Shaping a nanobody against a PilZ domain protein

The target is a PilZ domain-containing protein from Novosphingobium: MTTKSPQDIYELAAQEDRSAIRQRISIPAGFRASGTKGFQTAVRDLSLSGFSATAISRIPPRTMCWLTLPEMEALPARVIWWEDGLVGCAFEQLLNPTVLETVLARWRSQGSAPGN

The starting binder is a nanobody of 119 residues: QVQLQESGGGLVQAGGSLRLSCAASGIISGILNVAWYRQTPGKQRERIAIIRIFGRIKYVDSVKGRFTISRDDAKNTMYLQMNSLIPEDTAVYYCNLLQLSDTDFVEFWGRGTQVTVSS

Predicted structure:
């Protein structure tokens, strides 16, 4: 079994970015924008390169932020857009593909509860 | 580094259709936005369609319902389907891509393709 190179991870991320696998999900998560207190929210889309989450108040593009998925440390990200109660963000580093797969498998198959 | 190349422009009669393509090459991961712009002589370049990561597709009012932006995942190519063309659509069309590279936003532009709509 070969260890994936950084270039292989980037090619996998590009494939996920192009696919129609922006799955409708509801993963409870912590979200914090720079200069603010964080809040509990629900991640609606997740891929190697980024996520979308519920955010009632507008958050300006390019704002630094952090996403804390269940049982994980905070992941640094940047706000790309905010619209209609959703924020879209890009991770500063691609997620580990195994981590992403594990998270998606857990929450998709369990019919996860909305941001409790 | 990403390179963008538009194709599919040309001369078309009013009411006609064209499909523009934008092929991306190079390292194309971390793509945040893909967009089409157009520019007429003497005016500033105008963004007419955009796809943001996980965002809704957005169009300016003047093309809404007539133009459709899309992607072909297998070909690393973005498209603009242009229907019901009118002379006011005459412009140079540019594709645009925003990429996150080493924590910086980097913007890439194609060279442009001319679309001319005759009455």
């Amino acid at each position: 079994m070969t260890t994936k190179s950084p270039q292989d991870i980037y090619e996998l991320a590009a494939q996920e970015d192009r696919s129609a696998i922006r799955q409708r999900i509801s993963i409870p998560a912590g979200f914090r924008a720079s200069g603010t207190k964080g809040f509990q929210t629900a991640v609606r889309d997740l891929s190697l390169s980024g996520f979308s989450a519920t955010a009632i108040s507008r958050i300006p593009p390019r704002t630094m932020c952090w996403l804390t998925l269940p049982e994980m440390e905070a992941l640094p990200a940047r706000v790309i857009w905010w619209e209609d109660g959703l924020v879209g963000c890009a991770f500063e580093q691609l997620l580990n593909p195994t981590v992403l797969e594990t998270v998606l498998a857990r929450w998709r198959s369990q019919g996860s509860a909305p941001g409790n | 580094q990403v390179q963008l190349q538009e194709s599919g422009g040309g001369l078309v009669q009013a009411g006609g259709s064209l499909r523009l393509s934008c092929a991306a090459s190079g390292i194309i991961s971390g793509i945040l936005n893909v967009a089409w712009y157009r520019q007429t002589p003497g005016k500033q370049r105008e963004r007419i369609a955009i796809i943001r990561i996980f965002g809704r597709i957005k169009y300016v009012d003047s093309v809404k319902g007539r133009f459709t932006i899309s992607r072909d995942d297998a070909k690393n190519t973005m498209y603009l389907q242009m229907n019901s063309l009118i002379p006011e659509d005459t412009a140079v069309y540019y594709c645009n891509l925003l990429q996150l590279s080493d924590t910086d936003f980097v913007e890439f532009w194609g060279r442009g393709t001319q679309v001319t709509v005759s009455s």

Residues are numbered sequentially along each chain, not by an antibody scheme. All structures and binding effects here are computed, and none is measured.

The starting design uses all three binding loops. In CDR2, binder F54 lies against target R22, D45, L46, S47, G50 and F51. Binder I53 rests on target I80 and makes a backbone hydrogen bond to target W81, which binder R52 also touches. Binder R56 forms salt bridges with target E83 and D84, and binder K58 with E83. From CDR1, L32 meets target I80 and A90. From CDR3, L100 meets target A90 and E92, while F105 covers target R62, R78 and I80.

Each step applies one or more swaps to the incumbent, the best design so far.

Step 1. By the model's reckoning, the I53->R variant is a far weaker binder than the incumbent. Isoleucine offers target I80 a nonpolar partner, whereas arginine yields no reliable pose. A long, charged side chain is probably hard to accommodate here.

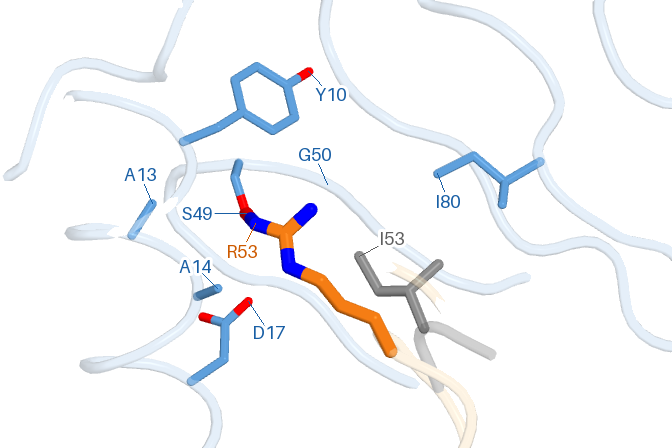
I53->R near target S49, G50 and I80, with the old side chain gray, the new one orange and target residues blue. These views use one predicted model apiece and draw its polar contacts as dashes; the description keeps to bonds found in a majority of the models.

Step 2. As a variant of the incumbent, F54->Y is predicted to bind more weakly. The pose shifts, and tyrosine hydrogen-bonds to target S49 and the G50 backbone but leaves target R22, D45, L46 and S47. Salt bridges to target E83 and D84 also rearrange. The new bonds apparently do not repay the cost of fitting in a hydroxyl.

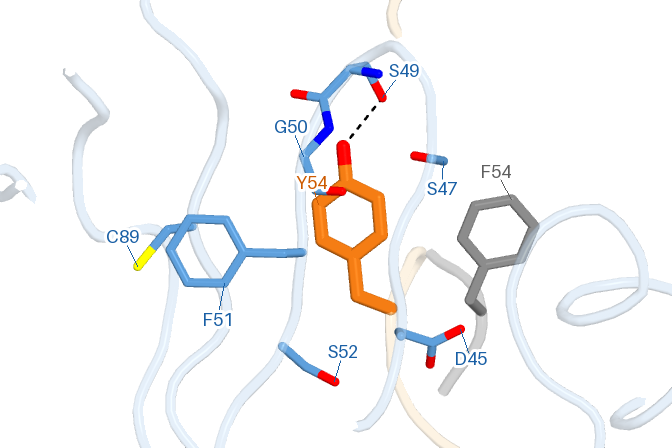
F54->Y near target S49, G50 and F51, with the old binder overlaid on the new pose.

Step 3. Together, S29->R, G30->L, N33->I and F105->E severely compromise predicted affinity. Of the original residues, only F105 makes substantial contact, and the variant cannot be placed with confidence. Losing the ring over target I80 may matter, but no single swap can be blamed.

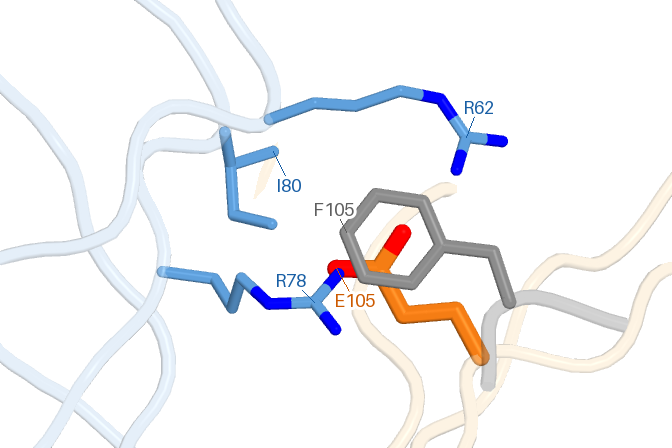
F105->E by target R62, R78 and I80, with the variant overlaid on the earlier pose.

Step 4. Relative to the incumbent, I53->T seems to disfavor complex formation in the model. No dependable pose emerges. Threonine keeps isoleucine's branching but is smaller and more polar, so it may cover target I80 less well.

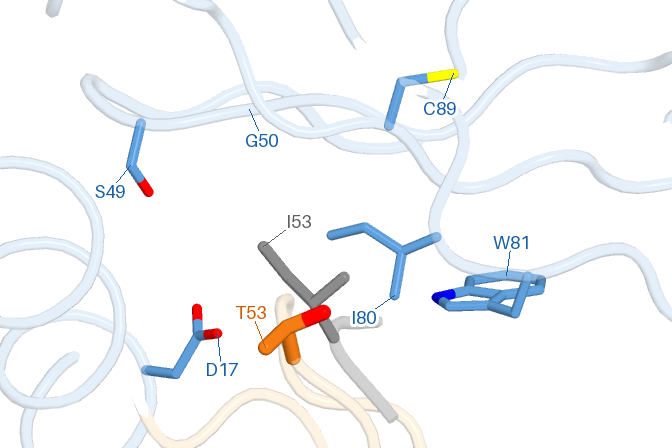
I53->T near target I80, W81 and C89.

Step 5. In this model, I53->F appears to leave the binder worse at binding. Its placement is again uncertain. Phenylalanine is nonpolar too, which suggests that size and shape matter beside target I80.

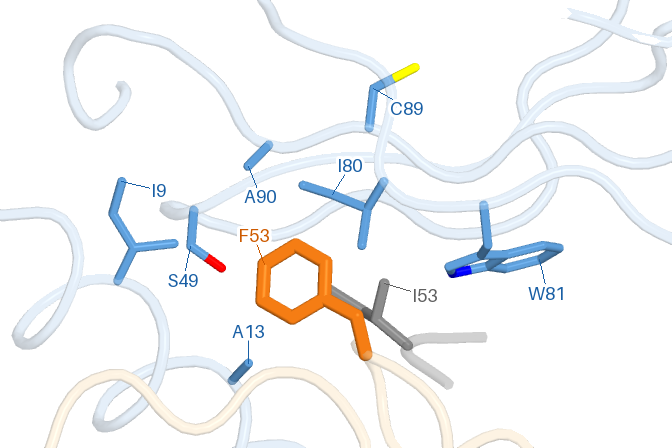
I53->F near target S49, I80 and W81.

Step 6. The model rates G55->R about as good a binder as the incumbent. Glycine only grazes target W81, and arginine finds no lasting partner, although neighboring contacts adjust. The added charge seems to contribute little, and the swap is dropped.

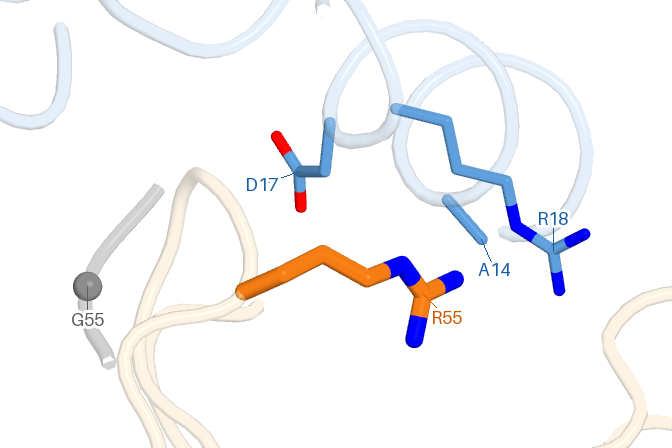
G55->R with target A14, D17 and R18, the old binder overlaid on the new pose.

Step 7. As a variant of the incumbent, F54->H is expected to be a much weaker binder. Phenylalanine's broad contact around target G50 and F51 gives way to an unresolved pose. Histidine's smaller, more polar ring probably suits this patch poorly.

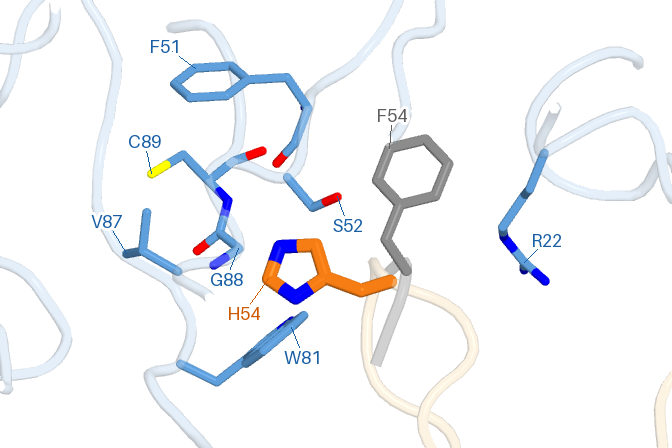
F54->H by target R22, F51 and S52, with the variant overlaid on the earlier pose.

Step 8. Combining S29->K, F54->Y, T103->D and F105->L lowers computed affinity. Two well-packed phenylalanines change at once, and no trustworthy pose results. Tyrosine alone is unfavorable in step 2, but its share here cannot be separated.

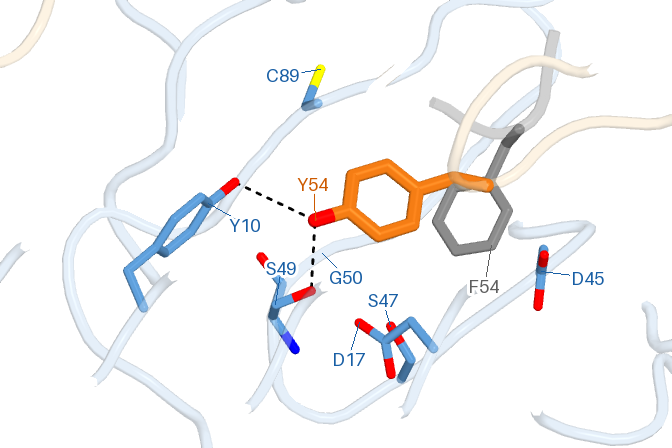
F54->Y near target D45, S47 and G50.

Step 9. Relative to the incumbent, S29->G is predicted to favor complex formation. Neither residue holds a steady contact with the target, so contacts do not explain the gain. Glycine may let CDR1 adopt a more comfortable backbone shape. This variant becomes the incumbent.

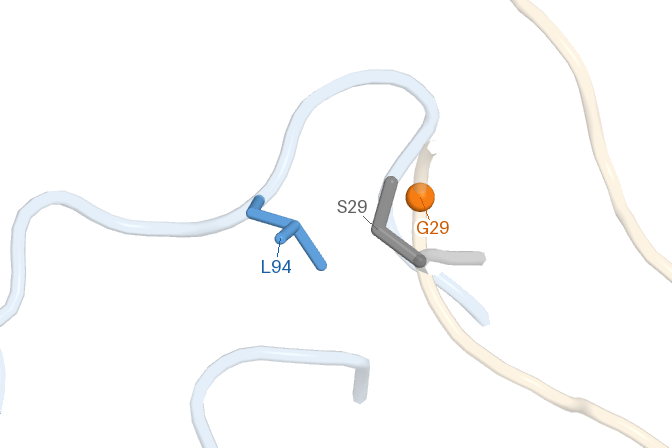
S29->G with target L94, the old binder overlaid on the new pose.

Step 10. In this model, K58->R appears to leave binding no better or worse. Either positive side chain pairs with target E83, which plausibly explains the tie. Binder R71 also approaches the like-charged target R18. The incumbent stays.

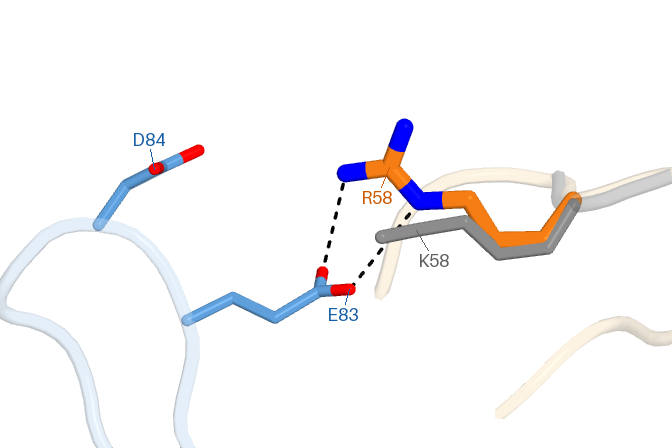
K58->R by target E83 and D84, with the old binder overlaid on the new pose.

Step 11. By the model's reckoning, I28->T, I53->Q, R56->Y and K58->R together make a stronger binder. In a shifted pose, binder Q53 trades nonpolar packing for hydrogen bonds to target W81 and the C89 backbone, a role suited to its neutral amide. Binder Y56 gives up arginine's salt bridge to target D84, but lies against target D45, W81 and L86 and hydrogen-bonds to D45. Binder R58 now pairs with both target E83 and D84, while binder T28 merely brushes target P6. Some packing is lost elsewhere, and binder D73 gains a salt bridge to target R18. The credit belongs to the group, and all four swaps carry forward.

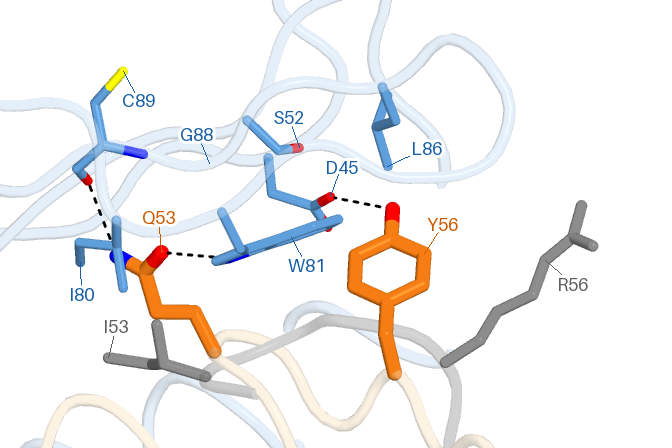
I53->Q and R56->Y by target D45, W81, L86 and C89, with the old binder overlaid on the new pose.

Step 12. As a variant of the incumbent, I31->V is modelled as an about equally effective binder. The shorter valine loses touch with target Y10, suggesting that this contact contributes little. Isoleucine stays.

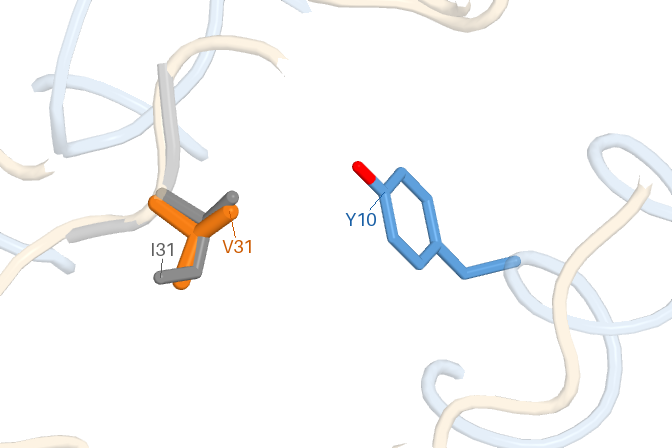
I31->V with target Y10.

Step 13. The Q53->G swap sharply reduces predicted affinity. Glycine has no side chain to reach target W81 and C89, and no convincing pose is found. Lost hydrogen bonds are a likely cause, though a looser loop could contribute.

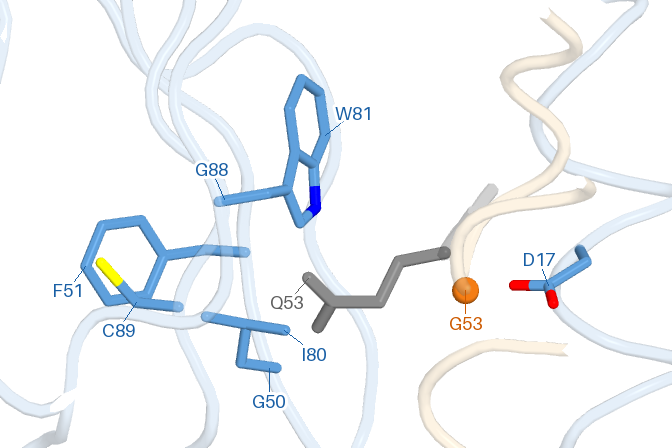
Q53->G by target I80, W81 and C89, with the variant overlaid on the earlier pose.

Step 14. Relative to the incumbent, the set L32->V, F54->I, G55->E and F105->N is computed to disfavor complex formation strongly. Beforehand, binder L32 and F105 both rest on target I80, and binder F54 lies against target G50, F51 and S52. Afterward, the pose is uncertain. Shrinking several nonpolar side chains may strip away too much packing, but their effects are not isolated.

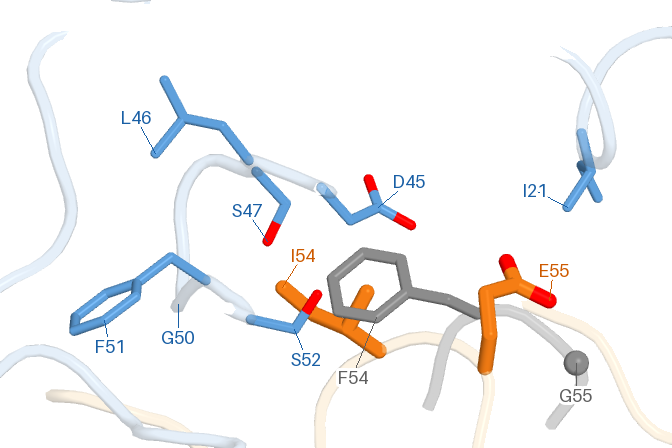
F54->I and G55->E near target D45, G50, F51 and S52.

Step 15. In this model, F54->Y, now tried on the updated incumbent, appears to leave binding worse. Tyrosine keeps much of the packing and adds hydrogen bonds to target S47 and the G50 and F51 backbone, while binder D73 loses its salt bridge to target R18. As in step 2, burying a hydroxyl may cost more than its bonds return.

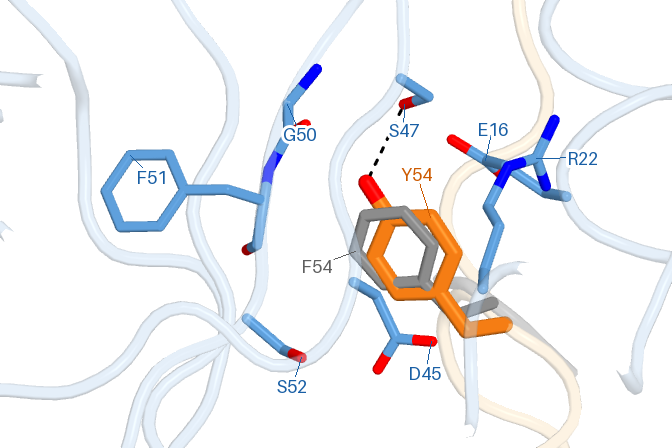
F54->Y near target S47, G50 and F51.

Step 16. The model rates G30->I a stronger binder than the incumbent. Where glycine has no lasting contact, isoleucine settles against target Y10, A13, A14 and D17 on a helix, and S49 in a loop. Binder F54 and Y56 gain hydrogen bonds to target R24, although F54 leaves target S47 and binder D73 loses its salt bridge. Covering the partly nonpolar helix face probably drives the gain, and the swap is kept.

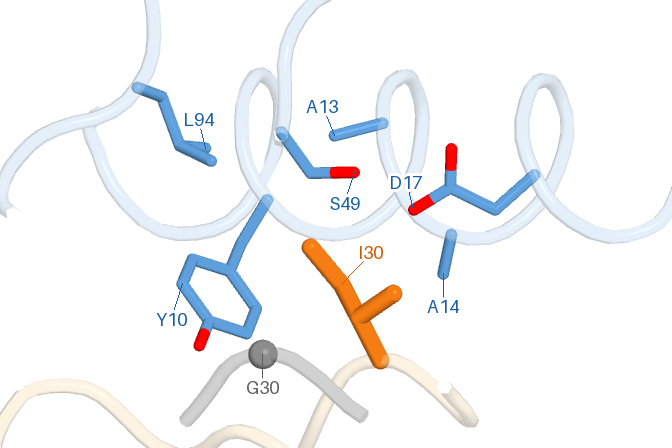
G30->I near target Y10, A13, A14, D17 and S49.

The best design overall carries I28->T, S29->G, G30->I, I53->Q, R56->Y and K58->R. Its interface is confidently modelled, and it is predicted to bind far better than the start: QVQLQESGGGLVQAGGSLRLSCAASGITGIILNVAWYRQTPGKQRERIAIIRQFGYIRYVDSVKGRFTISRDDAKNTMYLQMNSLIPEDTAVYYCNLLQLSDTDFVEFWGRGTQVTVSS

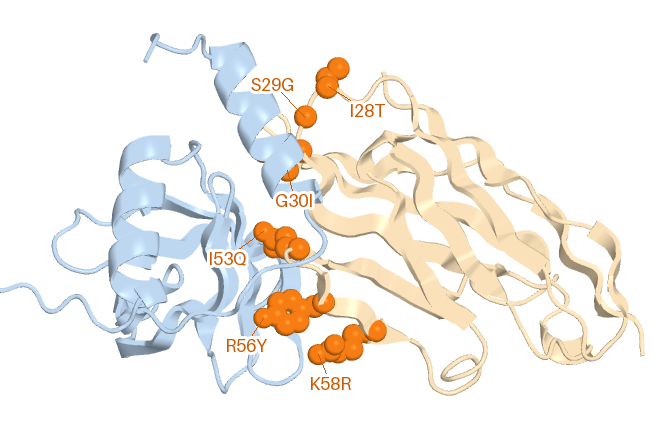
The final complex, with the target pale blue, the binder pale orange and side chains that differ from the start as orange spheres.

Against this target, the predictions favor an interface centered on CDR2. Binder position 54 prefers phenylalanine's nonpolar ring against target G50, F51 and S52. Around it they favor, as a group, an amide at binder 53 for target W81 and C89, a tyrosine at binder 56 for target R24, D45, W81 and L86, and a positive charge at binder 58 for target E83 and D84. In CDR1, they favor glycine at 29 and isoleucine at 30, which reaches the target helix. Binder L32 and F105 cover target I80 and seem worth keeping, though neither is changed alone.

The predictions argue against tyrosine or histidine at binder 54, against arginine, threonine, phenylalanine or glycine at binder 53, and against replacing several well-packed nonpolar side chains at once.